# Designing a nanobody against the toxin ParE1

The target, ParE1 from Planktotalea frisia: MSSFFVSDAASLRINEIYRCTRKTWGDPQARKYILGLFDLFDQLARRERPWRVIPAEFGVQGYFTQYEKHFLFWRKRKDGGISILSILAQNMDVANHLSSDAK

The starting binder, a 122-residue nanobody: EVQLQASGGGFVQPGGSLRLSCAASGAIFSKYTPGWFRQAPGKEREFVSAITRSGGTSHYYADSVKGRFTISRDNSKNTVYLQMNSLRAEDTATYYCAWAKSGAGPSGYTYWGQGTQVTVSS

The predicted pose of the binder on its target:
């Protein structure tokens, strides 16, 4: 079964992304951005988008995929789906935030 | 042009239930990711829930509604639903639906419906 699960940490990041995008770029852009993010989760769960391995220096095993201004961090699940570990802006301190979100 | 129609709002007592629906004419709904949003007077708009093309287990709920709300879609009727149970005063808001075309990214388009008012009176 190809499904996605959103961790508690990723859920908090999703809420903040929607809020920040709406304040910065307005409602039309924010709703496109957040709904498109869930479409990407679905595409990854079905292995329909390319991904990269998280560099070893970040100390977290898994994969990442770029979505516009963010990096989406995820792992494969035994049931064939994926777990969403975190979503971080490209200019954030990924090493620090990713290890905290992925704990 | 696709027009979304959100409906099903109303007045309900705390603990009650409502079912919202959002349908469109002229669109191929199966290629969209629909979502629900809400805004209470004087507050920021909130993202509530989304369900993807895969449907079923490919959905998301904001923490504030998890366990009480259920999103579903019926592609044969071009409709997305939000079943709202155990309603609370803080659920009072205008509820909006949006459909984002899959694969379109931030440069794509969404359809946005007129809102439907949900009022939970204590």

The site is mostly helical. ParE1 presents a hydrophobic patch (F4, V6, I14, Y18, I34, L35, F38), with R31 and K32 on one side and D39, D42, R46 and E48 on the other. The nanobody covers the patch largely with framework residues F37, F47 and Y60, while its CDR2 and CDR3 loops meet the charged edges. Numbering is sequential along each chain, with no antibody scheme, and all mutations are in the binder. Every structure and outcome here is computed rather than measured.

1. The first design makes A98G at the base of CDR3, where alanine only grazes target R31 and L35. Predicted binding is essentially unchanged. Glycine still brushes L35, and gains and losses elsewhere appear to balance, so the methyl group probably matters little. The starting sequence remains the current lead.

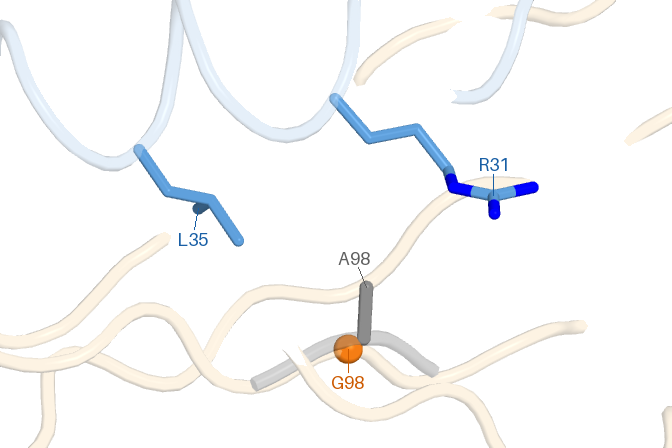
A98G beside target R31 and L35, with the old side chain gray, the new one orange and target residues blue. The close-ups each come from a single predicted structure, whose polar contacts are dashed; the description keeps to bonds found in a majority of the models.

2. I28T replaces a CDR1 isoleucine that has no lasting contact with ParE1. The mutation is expected to help, and this design becomes the current lead. Threonine makes no steady contact either, so the interface does not explain the gain. A polar side chain may simply suit this part of the loop.

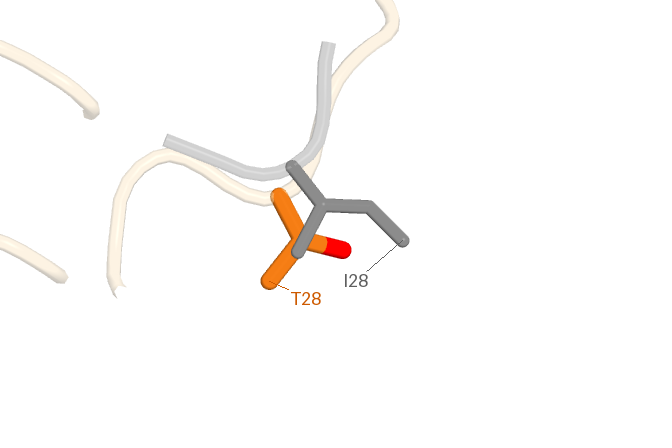
I28T, with no target residue near enough to draw.

3. In CDR2, R53 forms salt bridges with target D39 and E48, although it also lies near the like-charged R46. R53N is predicted to weaken binding and is dropped. Asparagine loses both bridges and only brushes target D42. Reaching the acidic groups seems to be worth more than escaping repulsion from R46.

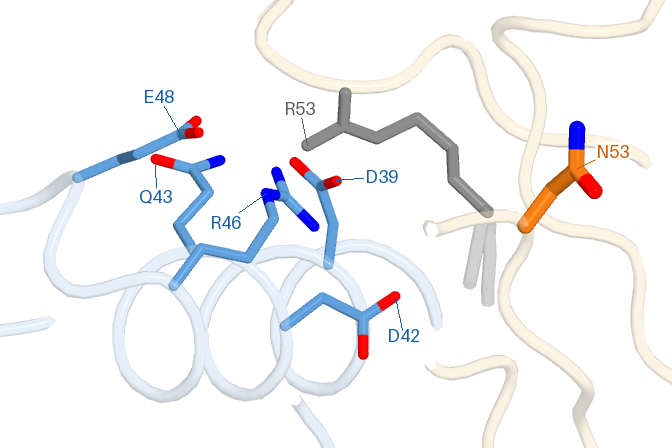
R53N with target D39, D42, Q43, R46 and E48.

4. G35R puts arginine in place of a CDR1 glycine that lightly touches target L35. This design is predicted to bind far more weakly and is discarded. It cannot be placed reliably on the target, so its contacts are unknown. A long, charged side chain probably has no room against the hydrophobic patch.

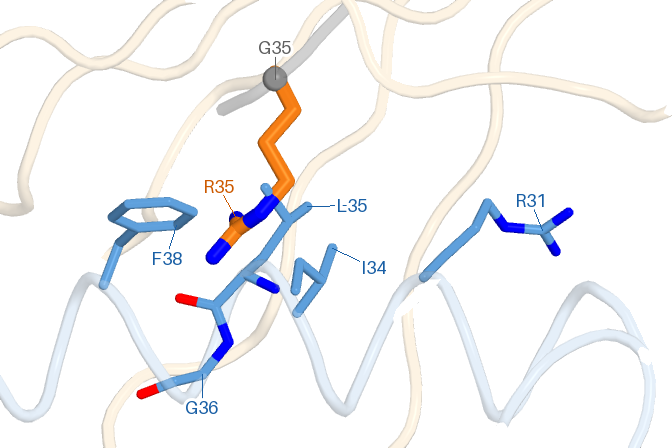
G35R laid onto the earlier design's pose, with target R31, I34, L35, G36 and F38.

5. G108 in CDR3 skims target K32. Mutating it, in G108Y, is expected to hurt badly, and the current lead stands. Tyrosine rests against K32 and hydrogen-bonds to it through the backbone, while binder P106 loses contact with target E68. The contacts hardly account for so large a loss; the loop may need glycine's flexibility.

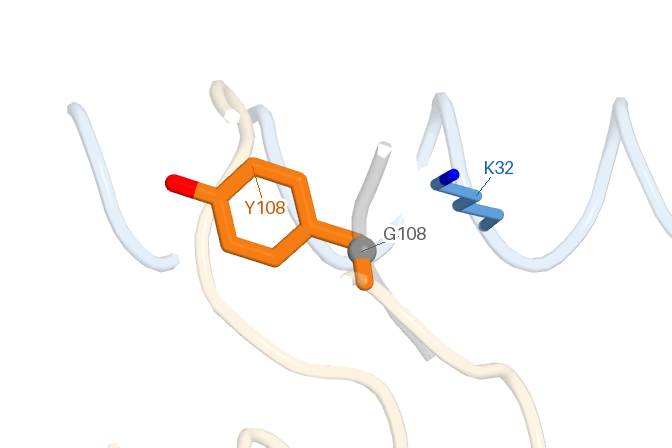
G108Y next to target K32.

6. The next design combines R53Y and S58I in CDR2 with A100M and G105R in CDR3. Beforehand, R53 pairs with target D39 and E48, S58 hydrogen-bonds to S3, A100 lies against L35, and G105 grazes K32 and E68. The set is predicted to weaken binding greatly and is rejected. No dependable complex emerges. Losing the R53 charge may contribute, as in design 3, but the four effects cannot be separated.

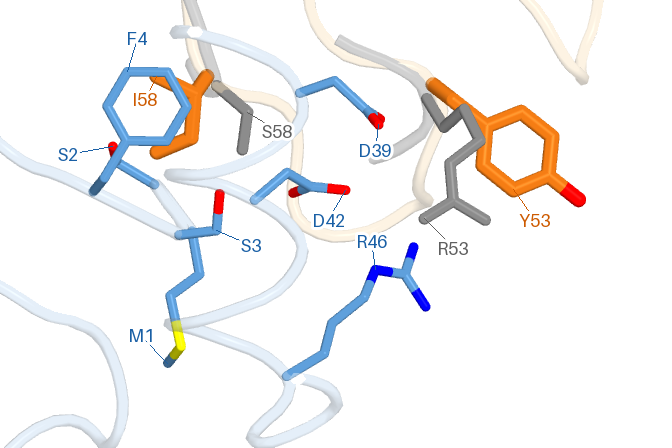
S58I and R53Y laid onto the earlier design's pose, with target M1, S2, S3, F4, D39, D42 and R46.

7. S58R alone replaces the serine that hydrogen-bonds to target S3, including its backbone. Much weaker binding is predicted, so serine stays. The binding orientation again becomes uncertain. Both designs that enlarge position 58 fare poorly, which suggests limited space beside the target's N-terminus, though only this one isolates the position.

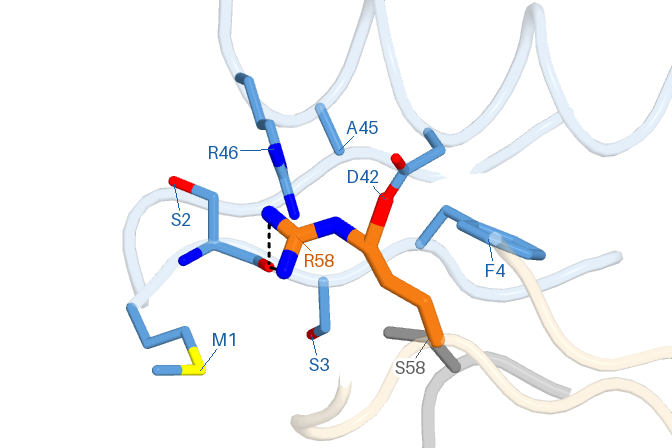
S58R with target M1, S2, S3, F4, D42, A45 and R46.

8. T33K, S54N, G103N and T110M together touch all three CDRs. In the current lead, T33 contacts target L35, S54 hydrogen-bonds to D42 and R46, the G103 backbone bonds to D39, and T110 leans on K32. The combination is expected to hurt severely and is abandoned. With no trustworthy model of the complex, crowding by the larger side chains is only a guess, and no single mutation can be blamed.

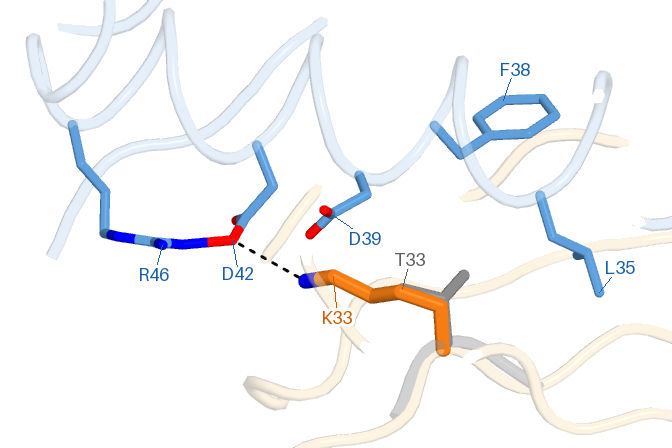
T33K with target L35, F38, D39, D42 and R46.

9. T110D changes just the CDR3 threonine that leans on target K32. This design is predicted to bind more tightly and takes over as the current lead. Aspartate keeps that contact and adds a salt bridge to target R31, while binder P106 settles against target K32 and Y33. A negative charge plausibly complements this basic stretch of helix.

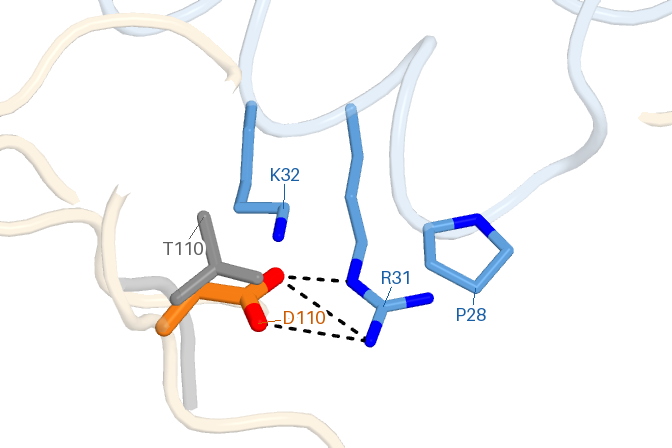
T110D with target P28, R31 and K32.

10. D110N turns that aspartate, paired with target R31 and touching K32, into its amide. The mutation is predicted to weaken binding, so D110 is retained. Asparagine still touches both residues, but a hydrogen bond replaces the salt bridge, and binder P106 slips off K32. Because the two side chains are nearly the same size, the comparison points to charge as aspartate's advantage.

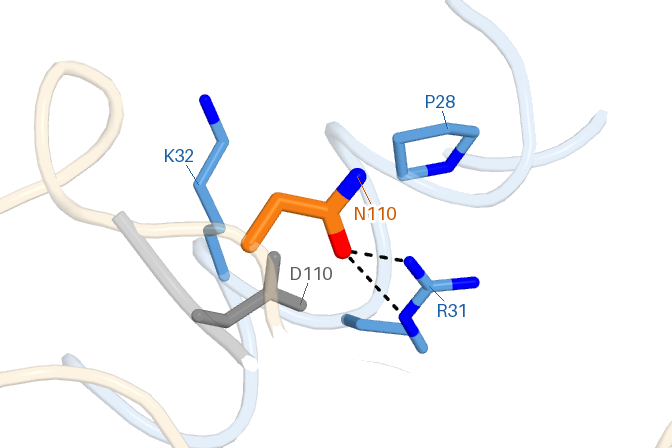
D110N with target P28, R31 and K32.

11. S102G removes a CDR3 hydroxyl that hydrogen-bonds to target D39. It is expected neither to help nor to hurt, and is not carried forward. Binder residues 102 and 103 both release D39, and R53 loses target E48, but binder A104 finds target Q29, Y33 and E68. The loop apparently compensates by rearranging.

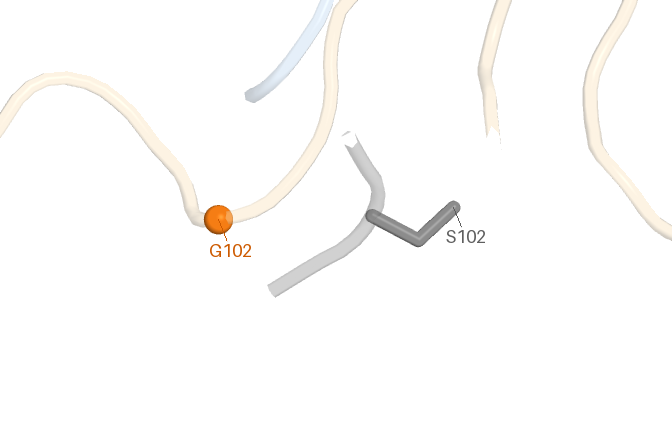
S102G, with the old binder laid onto the new pose and no target residue near enough to draw.

12. This design carries G35P, S54G, S102K and G105L. Of the original residues, G35 grazes target L35, S54 and S102 hydrogen-bond to D42 and D39 respectively, and G105 brushes K32 and Y67. It is predicted to bind far more weakly, leaving the current lead in place. Its position on the target is unresolved. Replacing two glycines could distort the binder, and both serine hydroxyls are gone, but the cause is not isolated.

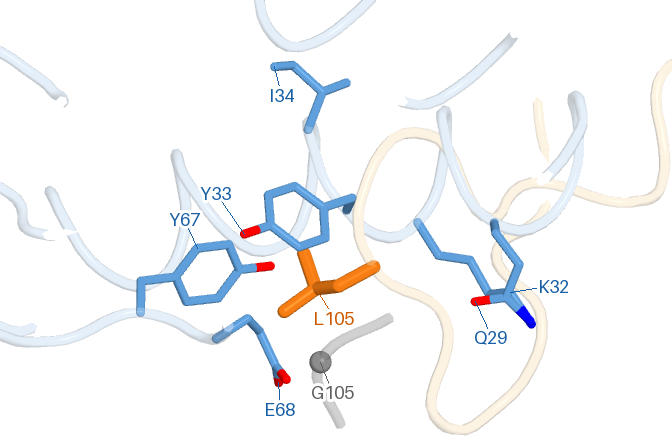
G105L laid onto the earlier design's pose, with target Q29, K32, Y33, I34, Y67 and E68.

13. K31T in CDR1 accompanies A100L, K101E and A104F in CDR3. Only A100 has a steady target contact, with L35. Together they are predicted to strengthen binding, and all four enter the current lead. Leucine spans target L35 and K32, while the other three remain without stable contacts. Fuller packing may help, as may shedding two lysines near a partly basic surface, but the credit belongs to the group.

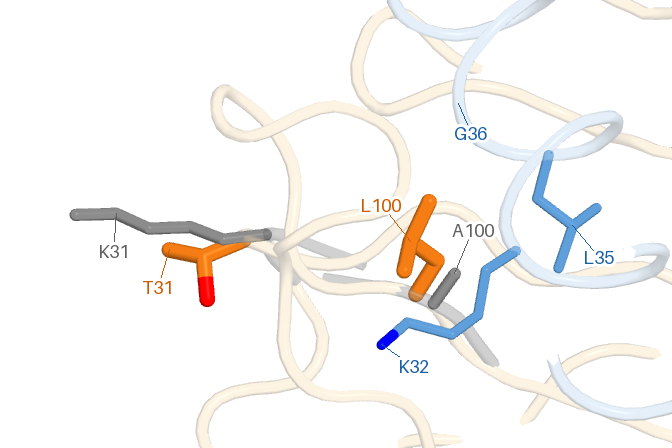
A100L and K31T with target K32, L35 and G36.

14. T52 in CDR2 nestles against target F4, F38 and D42 and hydrogen-bonds to D42. T52N is expected to hurt considerably and is set aside. Asparagine preserves the hydrogen bond and the F4 contact but loses F38. Threonine probably fits because it offers both a hydroxyl for the acid and a methyl group for the aromatic patch.

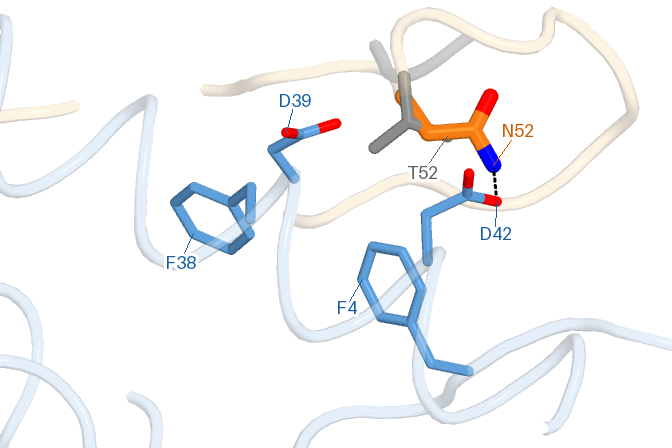
T52N with target F4, F38, D39 and D42.

15. L100W enlarges the CDR3 leucine lying against target K32 and L35. The prediction is for much weaker binding, and leucine is kept. Tryptophan reaches target G36 and D39 as well, but binder P106 loses its hold on K32, and R53 its bridge to E48. The bulky ring seems to gain contacts by displacing its neighbors.

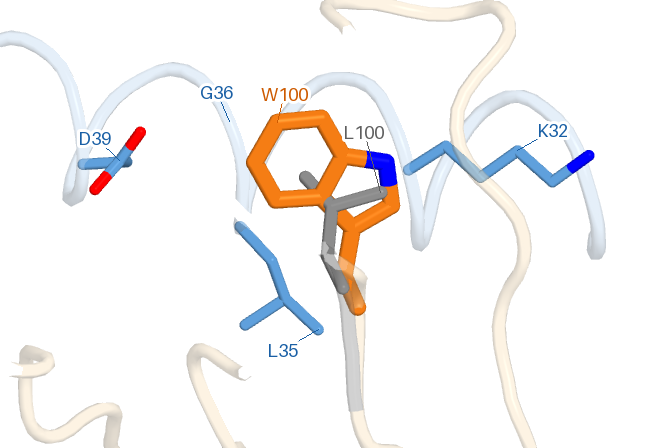
L100W with target K32, L35, G36 and D39.

16. T57N alters a CDR2 threonine in glancing contact with target S3. Predicted binding stays about level, and the mutation is not adopted. Asparagine touches target F4 just as lightly, consistent with a peripheral position where either polar residue serves.

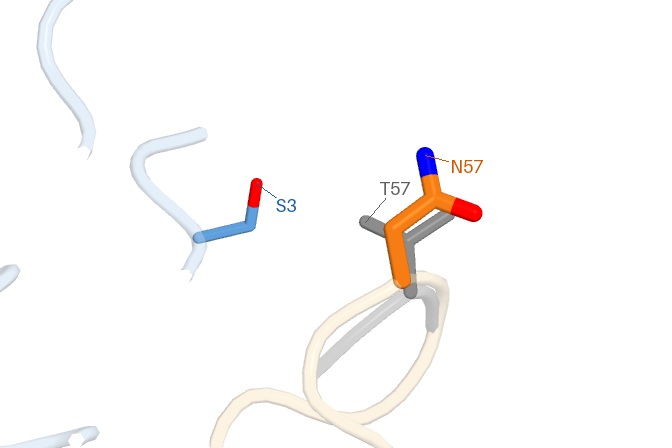
T57N near target S3.

Design 13 is the best overall, carrying I28T, K31T, A100L, K101E, A104F and T110D. It is predicted to bind far more tightly than the start, with a confidently modelled interface.

Its sequence: EVQLQASGGGFVQPGGSLRLSCAASGATFSTYTPGWFRQAPGKEREFVSAITRSGGTSHYYADSVKGRFTISRDNSKNTVYLQMNSLRAEDTATYYCAWLESGFGPSGYDYWGQGTQVTVSS

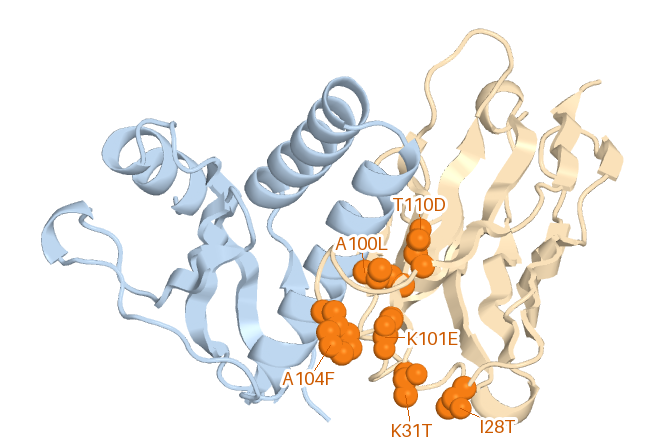
The final complex, with the target pale blue, the binder pale orange and the side chains that differ from the start as orange spheres.

The predictions favor a binder that covers ParE1's hydrophobic patch and matches the charges around it. Framework F37, F47 and Y60 supply aromatic cover throughout, though they are never varied. Position 52 favors threonine, serving both target F38 and D42. Position 53 favors arginine near the acidic residues, and position 110 an aspartate facing target R31. At 100, leucine is accommodated against target K32 and L35, whereas tryptophan appears too large.

The predictions argue against bulky replacements for binder G35, S58 and G108, and against neutralizing R53 or D110. Positions 57, 98 and 102 tolerate the modest changes tried. Added contacts are expected to help only when the surrounding interface can accommodate them.